Minibinder mutations against a DJ-1/PfpI domain

The binder covered a largely hydrophobic surface on the target, a DJ-1/PfpI domain-containing protein from Bacillales, whose sequence here may be a single domain. That surface comprised a helix face rich in phenylalanine and glycine, the C-terminal loop that followed it, and a serine-rich stretch near the N-terminus. The 93-residue minibinder met it mainly with its strands, the second of which formed backbone hydrogen bonds with the C-terminal loop.

Target sequence: MESKVALIASISSSPYLLAKAGVLKGKKYTVGLTEQARETLGIFEREHYSDNLVVQDGKLITATGSGFIQFGTLIGKALNLSFDERWYQG

Starting binder sequence: SLPPSLAVFIRYNLKTGRLITLAFRRDRSTVTVTVEQDGDTVRFRIDVDGREPLLIVDARAEPAAIRRDGVHALIGVDDDGNIHLTVLFEEPQ

Computed backbone of the complex, before any changes:
């Protein structure tokens, strides 16, 4: 089996799109939505939700918006890419 | 002449105009992100070494997926008015 499964990275509310696509099924995840919003939308697996800034399950990395720095750093490392020290943009 | 391997993570606040960018790349190129906001629509421009823009994304304050040749981008929003743009450039194959 060729190991071409791309790293899947999703932050803030965008894991909602992954849930709609069935990508989160059976996977641990987080998402930048309140518990009420998650329950109202009805497509999130409650038992796999983790209340952490960043959650990784295999090739899937999800984060709340507050985990922005950790999220980007983890993905950059996972892709073996070098950090651009110029993080501020004018 | 191959596209660079690049990951760019952008957080832009619609209310304050505050922009934070993290960029990770395979070479020593300089990545620049610029933003033009018109109401709740935001244009993100990603440049490499000050040349032609590598990617231009028009975003609204809503979750979205953007697909282009060898580019995977996701937009997320949070309650604090932040738009998050995550862009992953695939290596050519």
């Amino acid at each position: 089996m060729e190991s071409k499964v791309a790293l899947i990275a999703s932050i803030s509310s965008s894991p909602y799109l992954l849930a709609k696509a069935g990508v989160l099924k059976g996977k641990k995840y987080t998402v930048g939505l309140t518990e009420q919003a998650r329950e109202t939308l009805g497509i999130f697996e409650r038992e796999h939700y983790s209340d952490n800034l960043v959650v990784q399950d295999g090739k899937l990395i999800t984060a709340t918006g507050s985990g922005f720095i950790q999220f980007g750093t983890l993905i950059g490392k996972a892709l073996n890419l070098s950090f651009d020290e110029r993080w501020y943009q004018g | 002449s191959l596209p660079p391997s690049l990951a760019v993570f952008i957080r832009y606040n619609l209310k304050t105009g505050r922009l934070i960018t993290l960029a990770f790349r395979r070479d020593r190129s300089t990545v620049t992100v610029t933003v033009e906001q018109d109401g709740d629509t935001v244009r993100f421009r990603i440049d490499v070494d000050g040349r032609e823009p590598l990617l231009i994304v028009d975003a609204r304050a809503e979750p979205a997926a953007i697909r282009r040749d060898g580019v995977h981008a996701l937009i997320g929003v949070d309650d604090d008015g932040n738009i998050h743009l995550t862009v992953l450039f695939e290596e050519p194959q």

All structures and binding effects described here were computed predictions, not experimental findings. Each round mutated the working design, meaning the best design up to that point, and was compared with it.

1. V77Y replaced a valine in the binder's seventh strand whose backbone hydrogen-bonded to target S12 and S13. After this mutation, predicted affinity was much lower, and valine stayed. The tyrosine kept those bonds and added a backbone bond and side-chain contact with target S13, while binder P63 reached target S13 and Y16. These added contacts did not explain the loss.

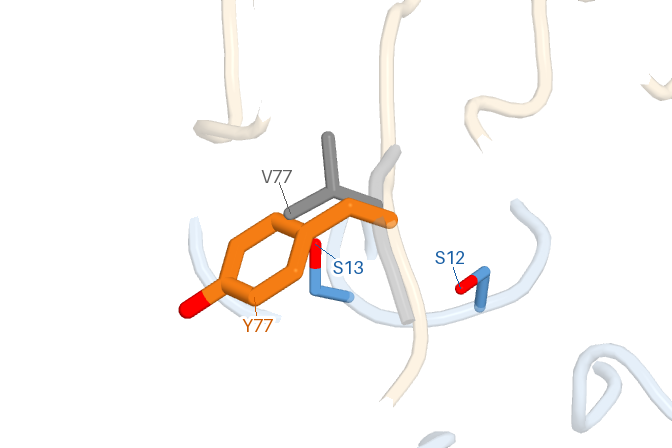
V77Y beside target S12 and S13, with the old side chain gray, the new one orange and target residues blue. These views use one predicted model apiece and draw its polar contacts as dashes; a bond that most other predictions lack is treated as absent in the text.

2. A65N changed an alanine in the binder's sixth strand that only grazed target L17. Following the mutation, the target was predicted to be bound far worse than by the working design, which stood unchanged. The asparagine also just brushed L17. A larger, polar group may have been awkward beside that leucine, but the contacts showed no clear cause.

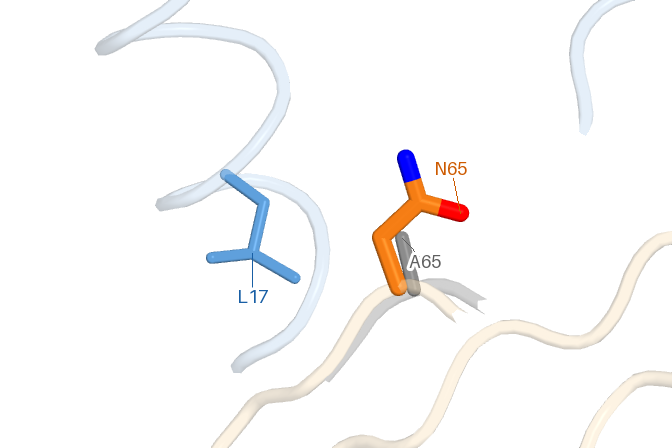
A65N next to target L17.

3. F24W and R25K were made together in the binder's second strand. F24 had rested against target G72, T73, G76, L81, S82 and F83, while R25 had hydrogen-bonded to the backbone of target S82 and F83 and formed a salt bridge with D84. As a result of the pair, modelled affinity was lost, and neither was kept. The tryptophan reached target I75 and bonded to the G72 backbone but left T73 and S82. The lysine, though still positive, lost the arginine's salt bridge and hydrogen bonds. Either mutation could have been responsible.

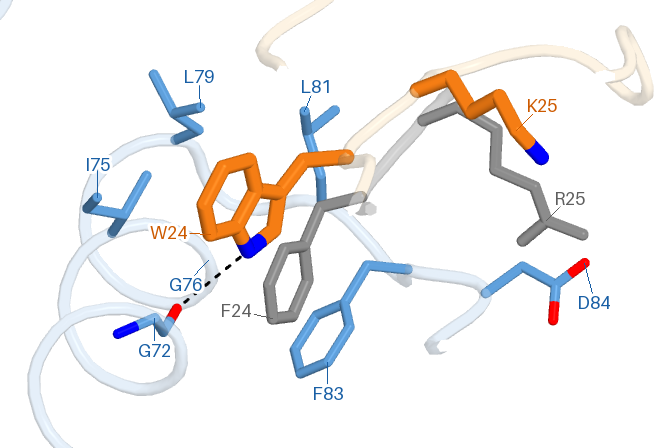
F24W and R25K among target G72, I75, G76, L81, F83 and D84.

4. T21V and L74F altered the binder's second and seventh strands. T21 had shared a backbone hydrogen bond with target W87, and L74 had touched target S10. After these mutations, computed affinity was far lower, and both were discarded. The binder could not be placed reliably on the target, so there were no new contacts to interpret.

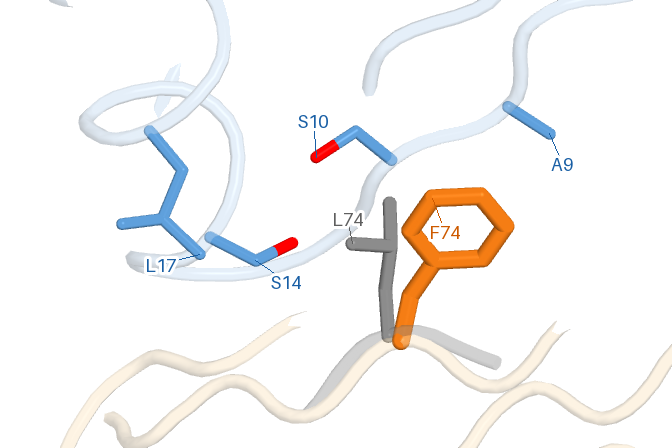
L74F with target A9, S10, S14 and L17.

5. A23V and H84F changed the binder's second and eighth strands. A23 had been bonded backbone to backbone with target D84, and binder H84 had sat against target I11, S12, G65 and F68. Following the pair, the target was predicted to be bound better, and this became the working design. The valine kept the backbone bond and added contact with target D84, while the phenylalanine met the same residues as the histidine. A nonpolar ring plausibly suited target I11 and F68 better, though neither mutation could be credited alone.

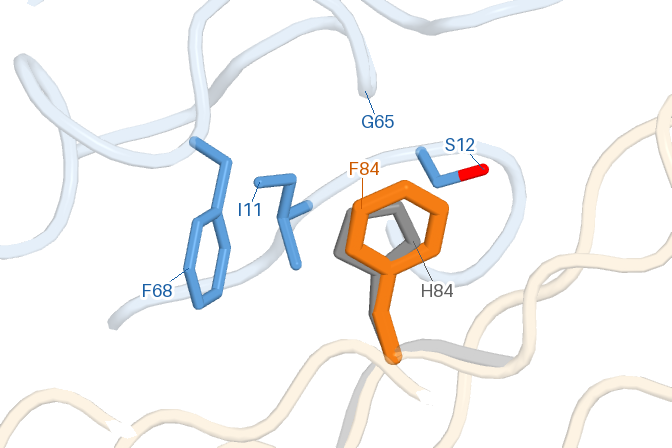
H84F amid target I11, S12, G65 and F68.

6. F84M exchanged the binder's new phenylalanine, which lay against target I11, S12, G65 and F68, for methionine. As a result, much predicted affinity was lost, and F84 remained. The methionine reached only target I11 and G65, and contacts with target W87 shifted along the binder's second strand. Since both histidine and phenylalanine had covered the whole site, a flat ring probably fitted it better than a flexible chain.

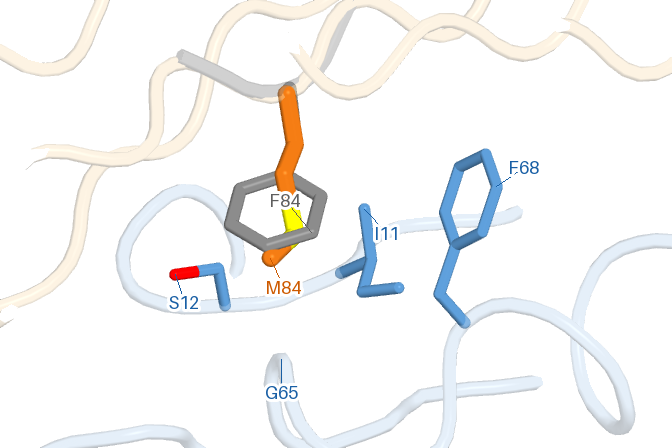
F84M with target I11, S12, G65 and F68.

7. L22W enlarged a leucine in the binder's second strand that nestled among target F68, I69, F83 and W87. After the mutation, expected affinity was much lower, so leucine was retained. The tryptophan held on to target I69 but traded the aromatic partners for G72 and E85, and binder F9, V23 and F24 also gave up contacts. It was probably too bulky for the space and disturbed its neighbours.

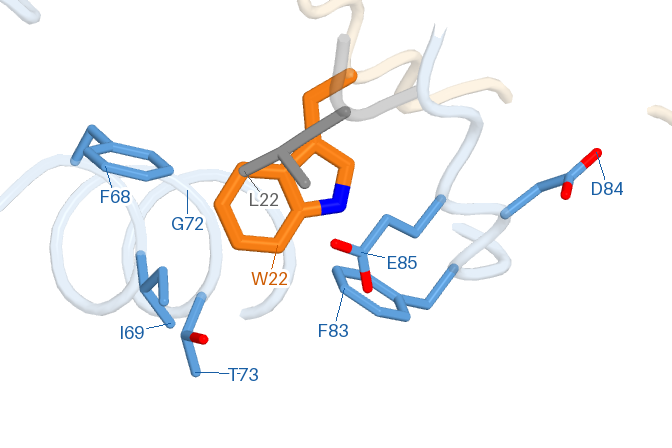
L22W near target F68, I69, G72, F83 and E85.

8. T32S removed a methyl group from a threonine in the binder's third strand that touched target Y88. Following this, the target was predicted to be bound about as well as by the working design, which kept T32. The serine left Y88 and only skimmed target W87, suggesting that the threonine's contact contributed little.

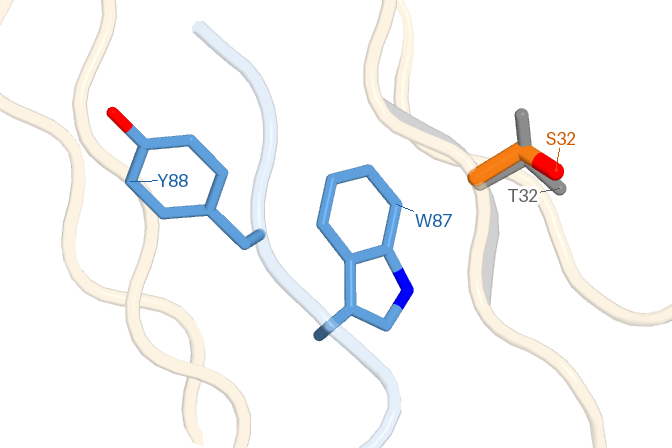
T32S beside target W87 and Y88.

9. P4I replaced a proline in the binder's N-terminal loop that leaned on target L79. As a result, modelled affinity was gained, and I4 entered the working design. The isoleucine also met L79. Elsewhere, binder L74 reached target S14, while binder I20 and R26 lost contact with target W87 and L81, respectively. A larger aliphatic side chain or a freer backbone may have improved the fit against L79, though the contacts did not settle this.

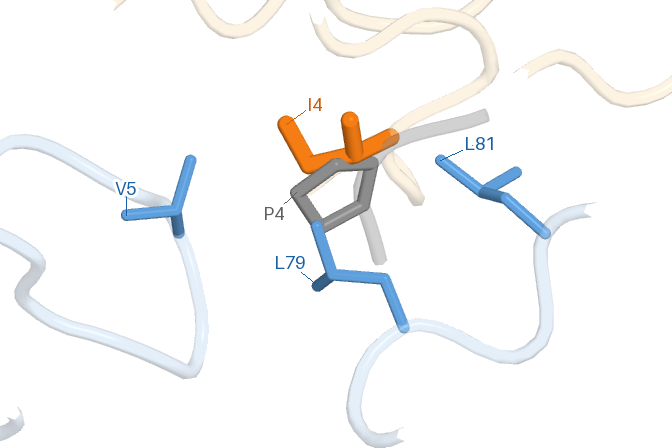
P4I with target V5, L79 and L81.

10. L55F was combined with V77Y. Binder L55, in the fifth strand, had no lasting target contact, and the V77 backbone hydrogen-bonded to target S12 and S13. After the pair, predicted affinity was lower, and both were dropped. F55 stayed clear of the target, while Y77 kept the bonds and pressed against S13. Round 1 made the tyrosine the likelier cause, but the working design had since changed, so the milder loss could not be credited to L55F.

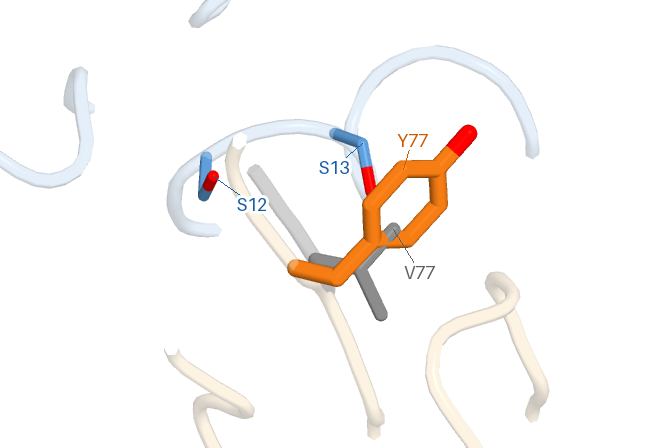
V77Y alongside target S12 and S13.

11. I56V shortened a residue in the binder's fifth strand that had no consistent contact with the target. Following the mutation, the target was expected to be bound about as well as before, and I56 stayed. The valine likewise found no partner, consistent with a position outside the interface.

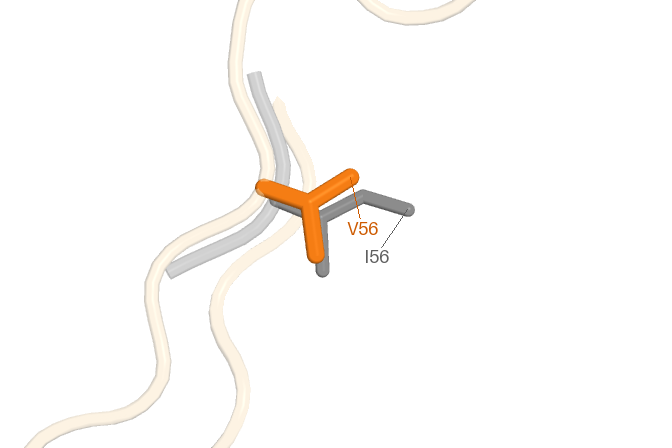
I56V, with no target residue near enough to draw.

12. I4Y and E90Y put tyrosines in the binder's N-terminal loop and eighth strand. I4 had touched target L79, whereas E90 had no stable target partner. As a result of the pair, computed affinity was neither appreciably gained nor lost, and neither was adopted. Y4 kept the L79 contact and hydrogen-bonded to the backbone of target L7, Y90 met target A6, and binder H72 engaged target I8 and A9. The wider interface brought no evident benefit, though opposing effects could have cancelled.

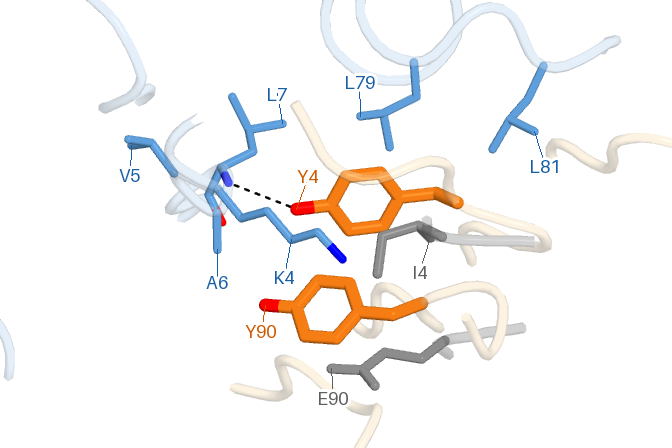
I4Y and E90Y near target A6, L7 and L79.

13. F9N and R11F changed the binder's first strand. F9 had covered target F68, F71, G72 and I75, and R11 had lain against F68. After these mutations, predicted affinity was far lower, and the working design stood. No dependable bound arrangement emerged. Swapping a ring for a small polar amide on this hydrophobic helix face was a plausible cause, but R11F could also have contributed.

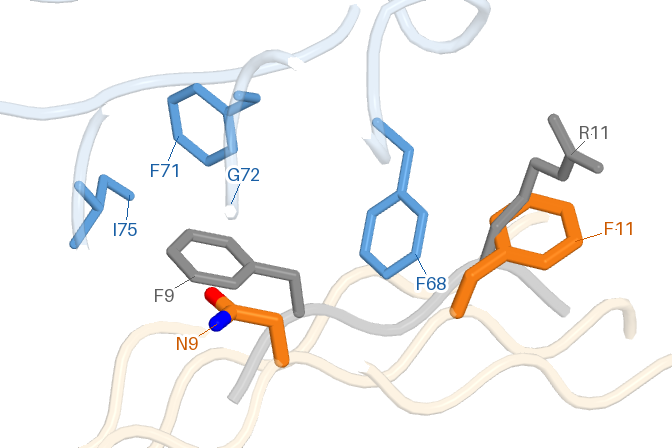
F9N and R11F with target F68, F71, G72 and I75.

14. T21I replaced a threonine in the binder's second strand that by then only brushed target W87 and Y88. Following the mutation, the target was predicted to be bound about equally well, and T21 remained. The isoleucine settled against W87. Tolerance of a branched nonpolar residue here hinted, without proof, that L74F had driven the loss in round 4.

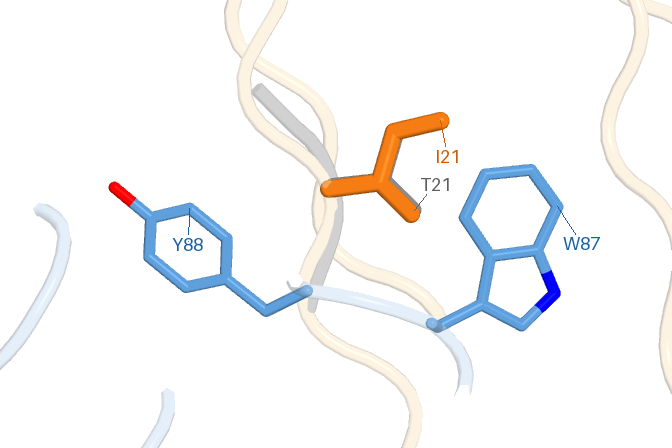
T21I beside target W87 and Y88.

15. I20V trimmed an isoleucine in the binder's second strand that touched target F68. As a result, essentially no modelled affinity was gained or lost, and I20 was kept. The valine still met F68 and also reached target W87, so either branched side chain seemed adequate.

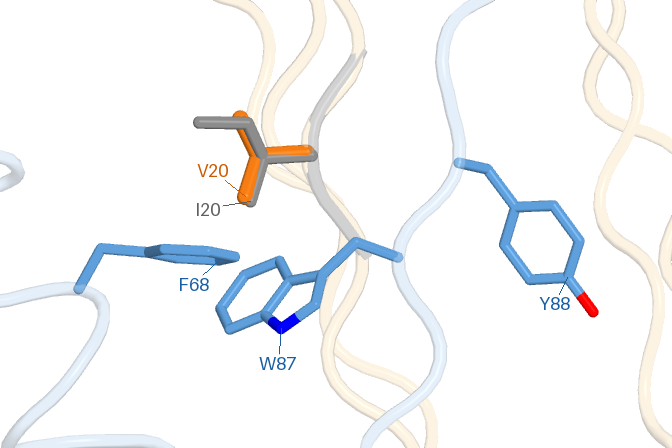
I20V with target F68, W87 and Y88.

16. F24L removed the ring in the binder's second strand that spanned target G72, T73, G76, L81, S82 and F83. After the mutation, predicted affinity was lower, and F24 stayed. The leucine picked up target I75 but lost G72, T73 and S82. Glycines leave a flat patch on a helix, and phenylalanine may have matched this one particularly well, since the tryptophan in round 3 had also lost T73 and S82.

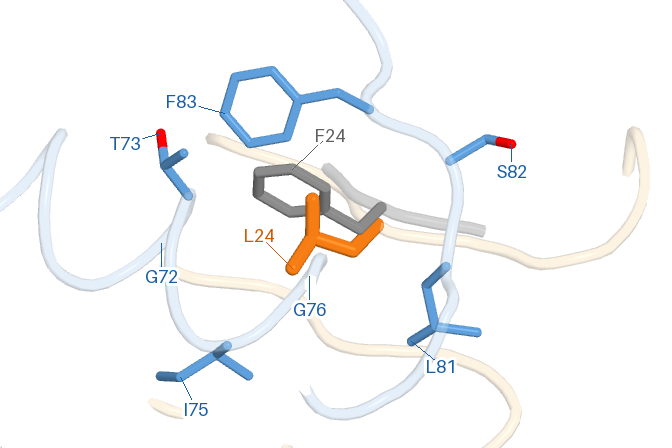
F24L among target G72, T73, I75, G76, L81, S82 and F83.

The best design overall was the one reached in round 9, carrying P4I, A23V and H84F. It was predicted to bind better than the starting design, and its interface was modelled with confidence.

Final binder sequence: SLPISLAVFIRYNLKTGRLITLVFRRDRSTVTVTVEQDGDTVRFRIDVDGREPLLIVDARAEPAAIRRDGVHALIGVDDDGNIFLTVLFEEPQ

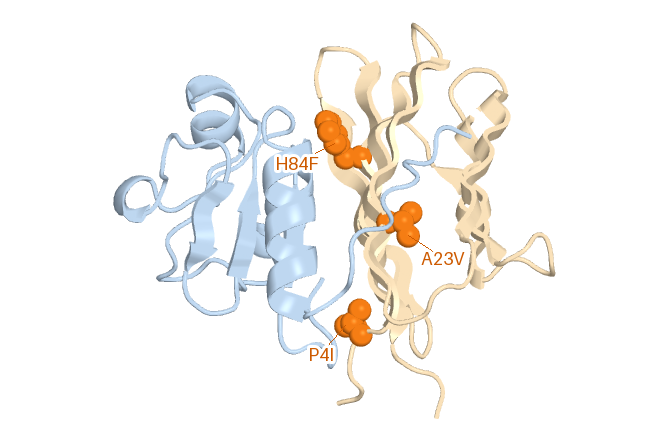
The final complex, with the target pale blue, the binder pale orange and side chains that differ from the start as orange spheres.

The predictions favored a binder that covered the target helix from F68 to L79 with closely fitted hydrophobic side chains. On the binder, that meant leucine at 22, phenylalanine at 24, probably phenylalanine at 9, and isoleucine over proline at 4. They also favored a ring at binder position 84, facing target I11 and F68, with phenylalanine alongside V23 the best combination tried. Binder V23 and R25 held the target's C-terminal loop through backbone hydrogen bonds, and R25 added a salt bridge to target D84, although its value was never isolated.

Binder positions 20, 21, 32 and 56 tolerated modest changes without predicted gain. The predictions disfavored tryptophan at 22, leucine at 24, asparagine at 65, tyrosine at 77 and methionine at 84, as well as the pairs F24W with R25K, T21V with L74F, and F9N with R11F. Overall, they favored side chains shaped to the existing hydrophobic sites over those that merely added contacts.